The starting design is a 113-residue nanobody against an HxlR-type helix-turn-helix protein from Nocardioides.

Target sequence: MLLPSDPGRGVFHSRWDIEIIALGLMGECRFGDFQRRLGISRKVLSERLRQLVAEDFFERRLYQARPPRYEYRLTPKGKALRVAIAAMAAWVREWRPGLEDSWLIEPHE

Starting nanobody: QVQLQESGGGLVQAGGSLRLSCAASGNSISRVPTGWYRQAPGKEREFVAAITGGSSTFYADSVKGRFTISRDNAKNTVYLQMNSLKPEDTAVYYCASDYGLYWGQGTQVTVSS

Predicted structure:
């Protein structure tokens, strides 16, 4: 089950999970950059990232010690989704022309 | 299936400029995200810049304002214009496409002080 109605019974709990992973594959790793690209509230993004870290798609890493600042890096498990994401993007490019980049990459501002 | 070939690396003095090219063959990259990564000796590979099919661009904080990514669809090529180069930019630069499914062989950039 990719998008179950019952939390914890599926791989993904929200459309944002796939988009966050795709942005991570593109190189985004900072909370503010994810938020700006997705155009979602801080509360929603925080909840999604917490869940993705808990499920080992991302890890939270210290990148600056003073002051302490953290980033989110894809794990090997998260990076392994590149094949599925690239396949979905290829399908969108063929069957939904004009949509192919906006659902994965364009910010909602 | 796509093959990626980087070129344009070399030795340059600090403050100088280089333009890297990533030429794609096999399939068009005009609608596929393509980007640049770099790896210095003893360090993890790090993201530098990327461009999407919709022409949205992404940059690492360390290169914002100095590097510019662009694409020429007619040549099936992605470019990285690197200005105001610093010794810290010394690395092997890799082109990657389609969310990291395809990688080039890398081109060495060395910035001398």
């Amino acid at each position: 089950m990719l998008l179950p109605s019952d939390p914890g019974r599926g791989v993904f709990h929200s459309r944002w999970d796939i988009e966050i992973i795709a942005l991570g594959l593109m190189g985004e790793c900072r909370f503010g950059d994810f938020q700006r690209r997705l155009g979602i509230s801080r509360k929603v993004l925080s909840e999604r990232l917490r869940q993705l870290v808990a499920e080992d798609f991302f890890e939270r890493r210290l990148y600056q010690a003073r002051p302490p600042r953290y980033e989110y890096r894809l794990t090997p498990k998260g990076k392994a989704l590149r094949v599925a994401i690239a396949a979905m993007a290829a399908w969108v490019r063929e069957w939904r022309p004009g949509l192919e980049d906006s659902w994965l990459i364009e910010p909602h501002e | 299936q796509v093959q990626l070939q980087e070129s344009g690396g070399g030795l340059v003095q600090a403050g100088g400029s280089l333009r890297l090219s990533c030429a794609a063959s096999g399939n068009s990259i005009s609608r596929v995200p393509t980007g640049w990564y770099r790896q210095a000796p003893g360090k993890e590979r790090e993201f530098v810049a990327a461009i999407t099919g919709g022409s949205s661009t992404f940059y690492a904080d360390s290169v914002k304002g100095r590097f510019t990514i662009s694409r020429d669809n007619a040549k099936n090529t992605v470019y990285l214009q690197m200005n105001s180069l610093k010794p810290e930019d010394t690395a092997v630069y890799y082109c990657a496409s389609d969310y990291g499914l395809y990688w080039g062989q890398g081109t060495q950039v060395t910035v001398s002080s």

All structures and binding outcomes here are computational estimates, and none has been measured. Numbering is sequential along each chain.

The nanobody gathers Pro33, Phe47, Phe58 and Tyr99 around the target's Met26. CDR3 lies along the target helix carrying Arg82, Ile85 and Ala86, while CDR2 makes backbone hydrogen bonds to the target's Arg37 and Asp101. The binder's Arg31, Glu44 and Asp61 form salt bridges with the target's Glu100, Arg61 and Arg30, respectively. This design is the first incumbent, and each variant is built on, and compared with, the incumbent of the moment.

## P33R, Y99G, G100N

Under these substitutions, predicted affinity drops sharply, and no reliable pose emerges. The binder's Pro33 and Tyr99 both cover the target's Met26, with the tyrosine also reaching Leu25, Ile85 and Ala86. Stripping that ring and adding charge nearby plausibly spoils a hydrophobic patch.

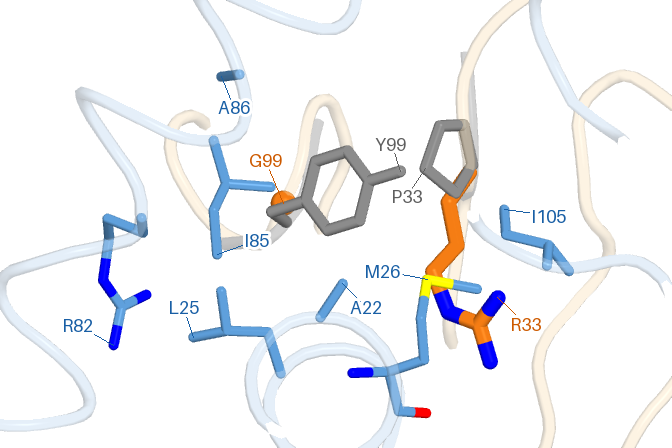
Y99G and P33R, laid onto the earlier pose near the target's Met26 and Ile85, with old side chains gray, new ones orange and target residues blue. Throughout, dashed lines are the polar contacts of just the one model drawn; a bond that most other predictions lack is treated as absent in the text.

## R31E, D98Y

For predicted binding, this pair is strongly detrimental, leaving the pose uncertain. Charge reversal in CDR1 would turn the salt bridge with the target's Glu100 into repulsion, though the bulky CDR3 tyrosine may share the blame.

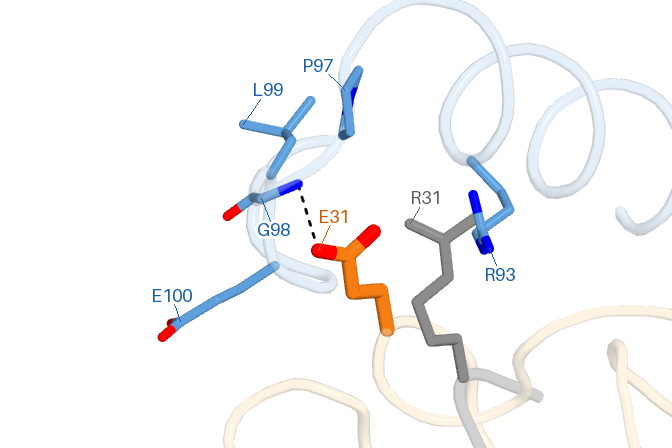
R31E beside the target's Arg93 and Glu100.

## T34V, G54D, L101E

Here the substitutions lower predicted binding. The binder's Asp54 trades a backbone hydrogen bond to the target's Asp101 for a like-charge encounter, and its Glu101 only grazes the surface where leucine rested against the target's Arg82 and Val83. Either could hurt; the binder's Val34 makes no consistent contact.

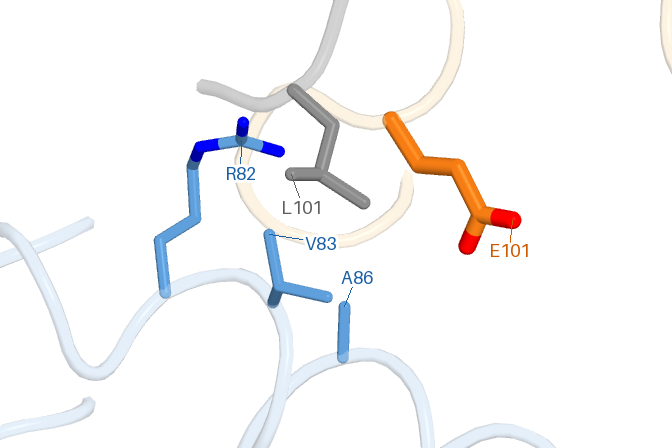
L101E near the target's Arg82, Val83 and Ala86.

## F58Q

The bottom line on F58Q is improved predicted binding. This CDR2 side chain keeps the target's Glu28 and Arg37 but gives up Leu23, Met26 and Ile105. Meanwhile the binder's Tyr37 shifts its hydrogen bond from the backbone of the target's Leu25 to that of Met26. A flexible side chain may fit between the charged residues more easily than a rigid ring. This variant becomes the incumbent.

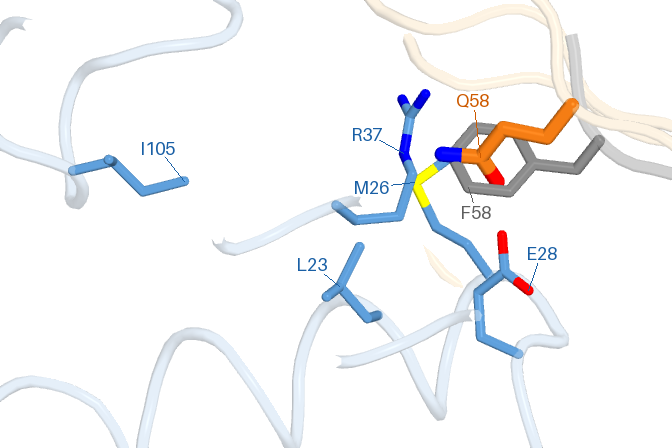
F58Q among the target's Met26, Glu28 and Arg37.

## R31Y, G54H, G100Y

Given these substitutions, the variant is expected to fall far short of the incumbent. The model cannot place it convincingly. Tyrosine at binder position 31 cannot form the salt bridge to the target's Glu100, and two interface glycines acquire rings that may not fit.

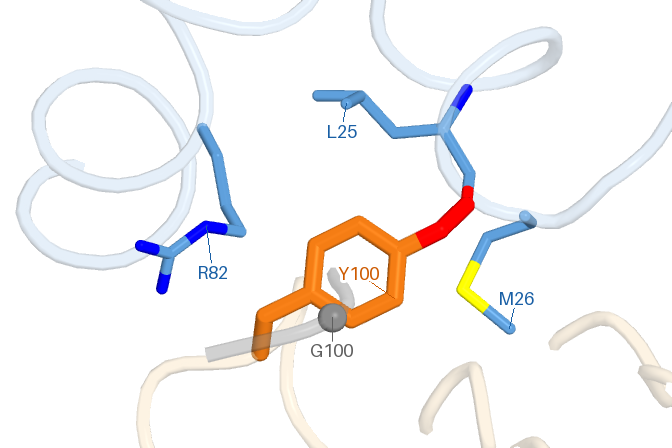
G100Y near the target's Leu25, Met26 and Arg82.

## T52R, G53H, G100W

Under this trio, computed affinity plunges, with no dependable pose. The binder's Thr52 touches the target's Met26 and hydrogen bonds to Asp101. Arginine could complement that acid, but three large side chains replacing small ones probably crowd the interface.

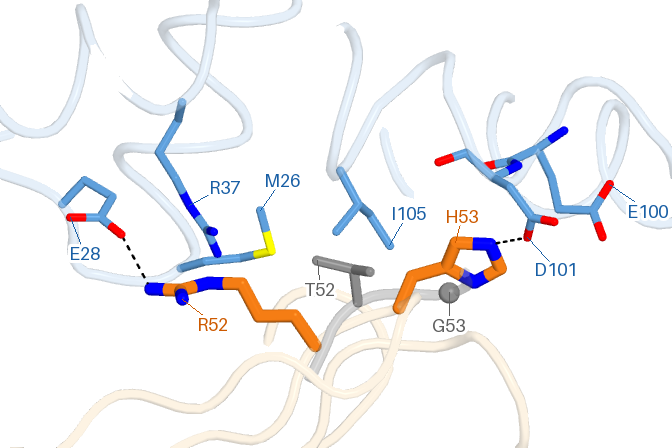
T52R and G53H near the target's Met26, Glu100 and Asp101.

## G53P

For modelled binding, G53P is severely detrimental. Glycine only skims the target's Glu100 and Asp101, whereas proline rests against Glu100. However, the binder's Arg31 loses its packing with that residue, and its Tyr37 loses the hydrogen bond to the target's Met26. Stiffening CDR2 in this setting may disturb how the whole nanobody sits.

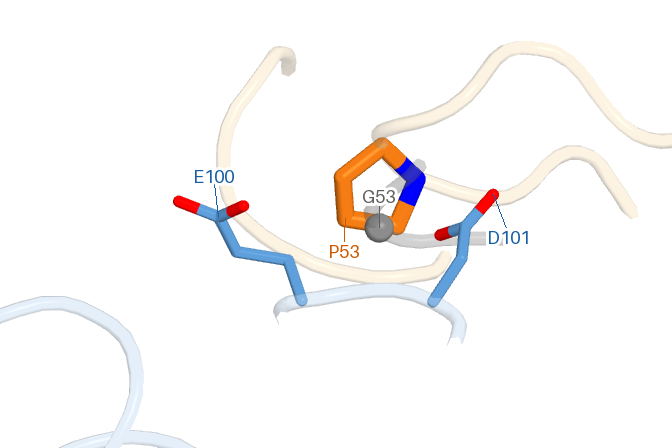
G53P beside the target's Glu100 and Asp101.

## G53L, G54S, D98E

Here the substitutions greatly lower predicted binding, and the pose is unresolved. Both CDR2 glycines gain side chains beside the target's Asp101, while a CDR3 acid lengthens near its Ala86 and Arg93. The individual effects cannot be separated.

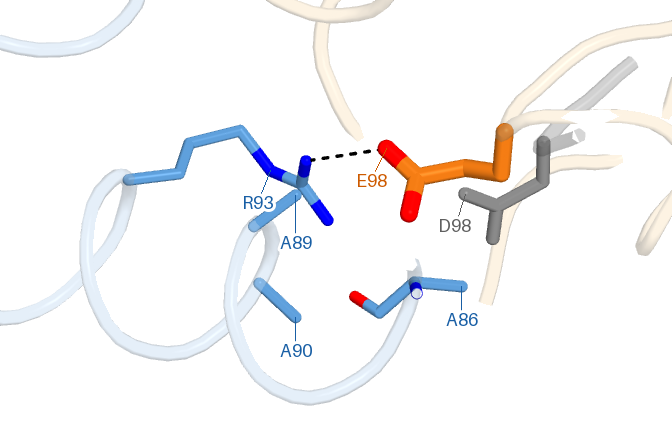
D98E near the target's Ala86 and Arg93.

## R31K, V32S, L101P

The prediction for this set is much poorer binding, without a trustworthy pose. Lysine keeps the charge but may not reproduce arginine's contacts with the target's Arg93 and Glu100. Serine offers less surface to Arg93, and proline removes a leucine lying against the target's Arg82, Val83 and Ala86.

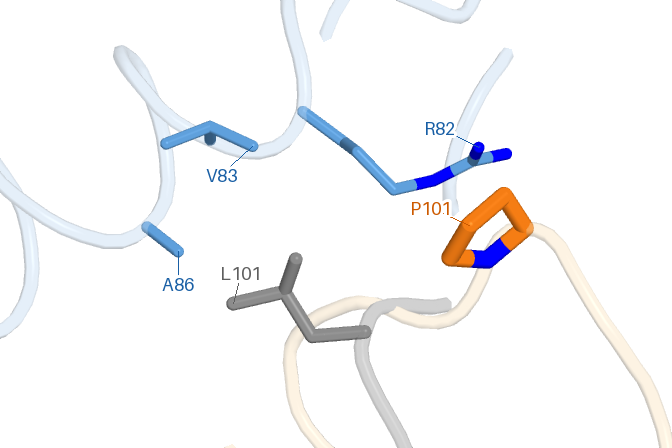
L101P, laid onto the earlier pose by the target's Arg82, Val83 and Ala86.

## G53D

Given G53D, the variant is expected to trail the incumbent. Where glycine made only glancing contact, aspartate hydrogen bonds to the target's Ser102 but also sits near its Asp101. Repulsion, along with lost CDR1 packing against the target's Arg93 and Glu100, probably outweighs the new bonds.

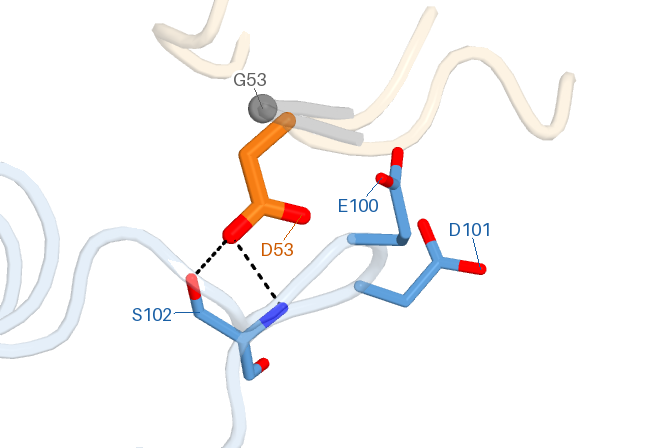
G53D by the target's Asp101 and Ser102.

## G54K

Under G54K, predicted affinity goes down. Lysine looks suited to this acidic loop, yet it hydrogen bonds to the backbone of the target's Gly98 and forms no salt bridge. The bond to the target's Asp101 passes to the binder's Gly53, and the binder's Leu101 loses packing with the target's Val83 and Ala86, a possible source of the loss.

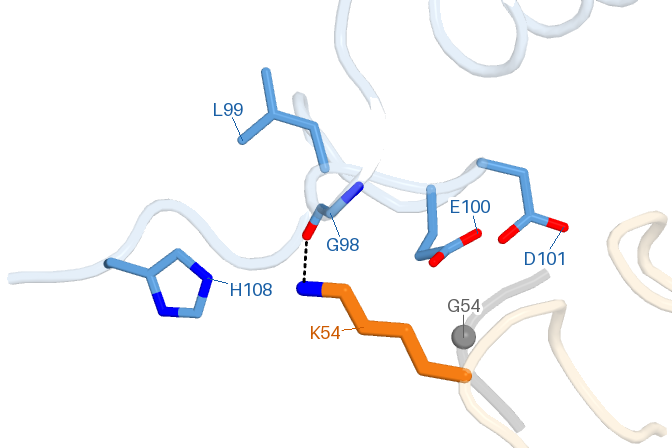
G54K near the target's Gly98, Glu100 and Asp101.

## T34V, Y99F

For computed binding, this pair is detrimental. The binder's Phe99 keeps the tyrosine's contacts and adds the target's Ala89, while its Val34 just brushes the target's Met26. Nothing there explains the decline, though the binder's Leu101 does slip away from the target's Arg82 and Val83.

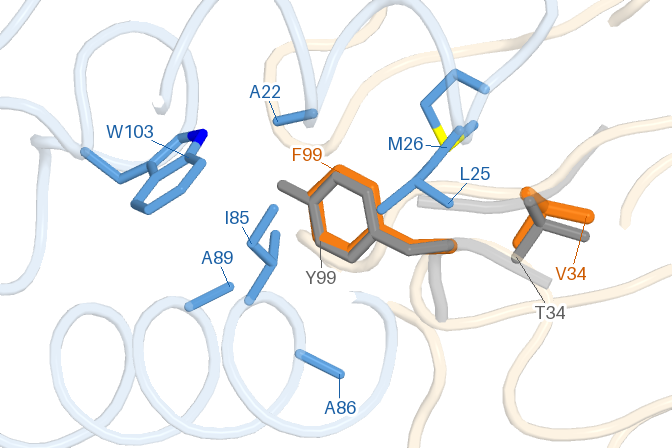
Y99F and T34V near the target's Met26, Ile85 and Ala89.

## G53A, G54K

Here the pair lowers predicted binding steeply. The binder's Lys54 now lies against the target's Asp101 and Glu106, making a backbone hydrogen bond to the latter, and Ala53 lightly touches both. But the binder's Thr52 and Tyr37 lose their bonds to the target's Asp101 and Met26, respectively, so CDR2 may be shifting at the expense of other contacts.

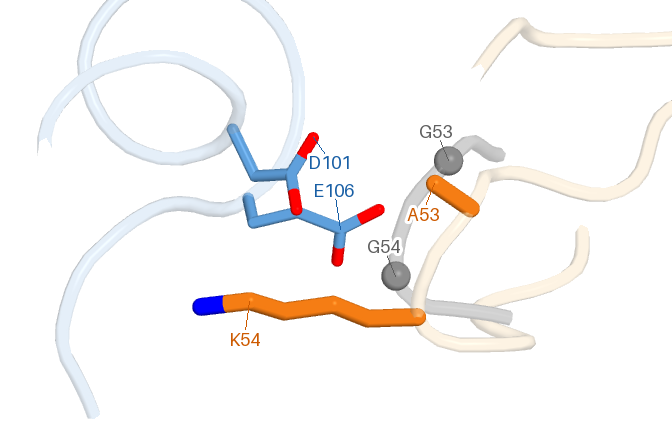
G53A and G54K by the target's Asp101 and Glu106, with the old binder laid onto the new pose.

## R31E, V32W, G53K

The forecast for these substitutions is far poorer binding, and no pose is credible. An acid again replaces the salt-bridge partner of the target's Glu100, while tryptophan may crowd the target's Arg93. The CDR2 lysine's contribution is unknown.

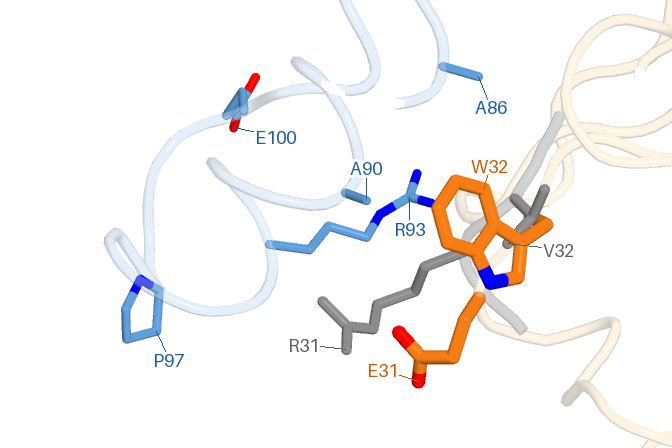
R31E and V32W near the target's Arg93 and Glu100.

## Q58M, Y99F

Given this pair, the variant is expected to surpass the incumbent. The binder's Met58 keeps the target's Glu28 and exchanges Arg37 for Met26, while its Thr57 regains a backbone hydrogen bond to Arg37. The phenylalanine holds its hydrophobic site and adds the target's Leu104. Methionine plausibly combines flexibility with nonpolar surface, but neither substitution is tested alone. Both are carried forward.

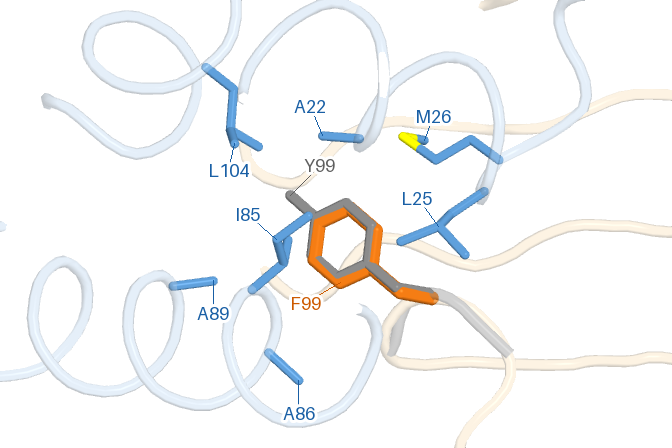
Y99F among the target's Leu25, Met26, Ile85 and Leu104.

## T34V, G53P, G54K

Under these three substitutions, predicted affinity goes up, although each has appeared in a losing variant. The binder's Lys54 lies against the target's Asp101 and Glu106, with a backbone hydrogen bond to Glu106. The binder's Thr52 moves its hydrogen bond from Asp101 to Glu106 and joins Pro33 against the target's Ile105. Its Pro53 and Val34 make only light contacts.

Proline may hold CDR2 in a shape that suits the lysine, but Val34 and the inherited Met58 and Phe99 could matter too. This is the new incumbent.

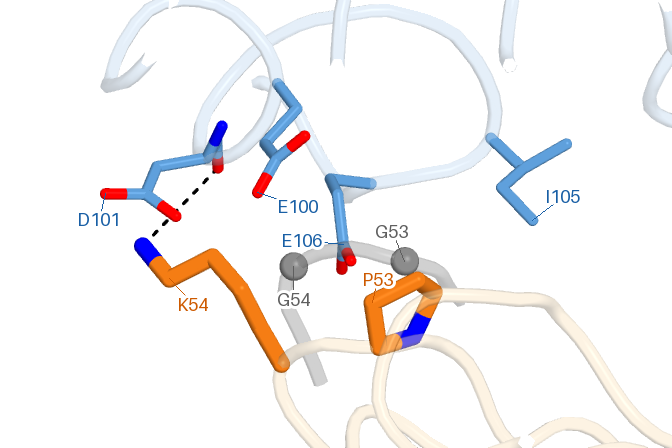
G53P and G54K by the target's Asp101, Ile105 and Glu106.

## F99W

For predicted binding, F99W is detrimental. Tryptophan retains all of phenylalanine's contacts and adds the target's Ala22, Ala89 and Leu104. The contacts do not explain the loss, though the larger ring may fit with some strain.

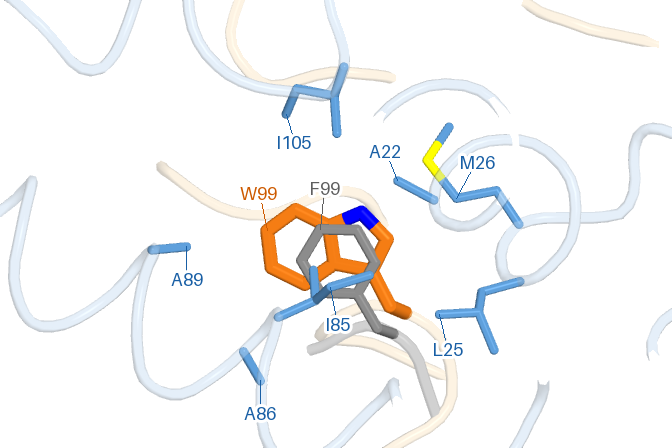
F99W among the target's Ala22, Met26, Ile85 and Ala89.

## What this target wants

The best design carries T34V, G53P, G54K, F58M and Y99F. It has a confidently modelled interface and is predicted to bind far better than the start.

Final nanobody: QVQLQESGGGLVQAGGSLRLSCAASGNSISRVPVGWYRQAPGKEREFVAAITPKSSTMYADSVKGRFTISRDNAKNTVYLQMNSLKPEDTAVYYCASDFGLYWGQGTQVTVSS

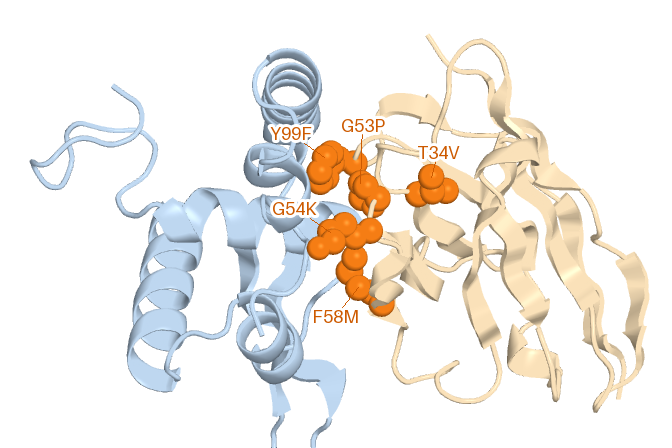
The final complex, with the target pale blue, the binder pale orange and side chains that differ from the start as orange spheres.

The predictions favor hydrophobic cover for the target's Met26, supplied by the binder's Pro33, Tyr37, Phe47, Met58 and Phe99. Position 99 suits a single aromatic ring better than tryptophan, and position 58 a flexible, uncharged side chain.

Around that core, they favor keeping the binder's Arg31 against the target's Arg93 and Glu100, and its Gly100, whose backbone bonds to the target's Arg82. Every variant replacing either fares much worse, though always with other substitutions present. The framework salt bridges from Glu44 and Asp61 persist but are untested.

In CDR2, the predictions favor Thr52, Pro53 and Lys54 together against the target's loop from Asp101 to Glu106, in a binder that also carries Val34. They argue against acids facing that loop, against loading several bulky residues into small positions, and against judging a substitution by added contacts alone or apart from its neighbors.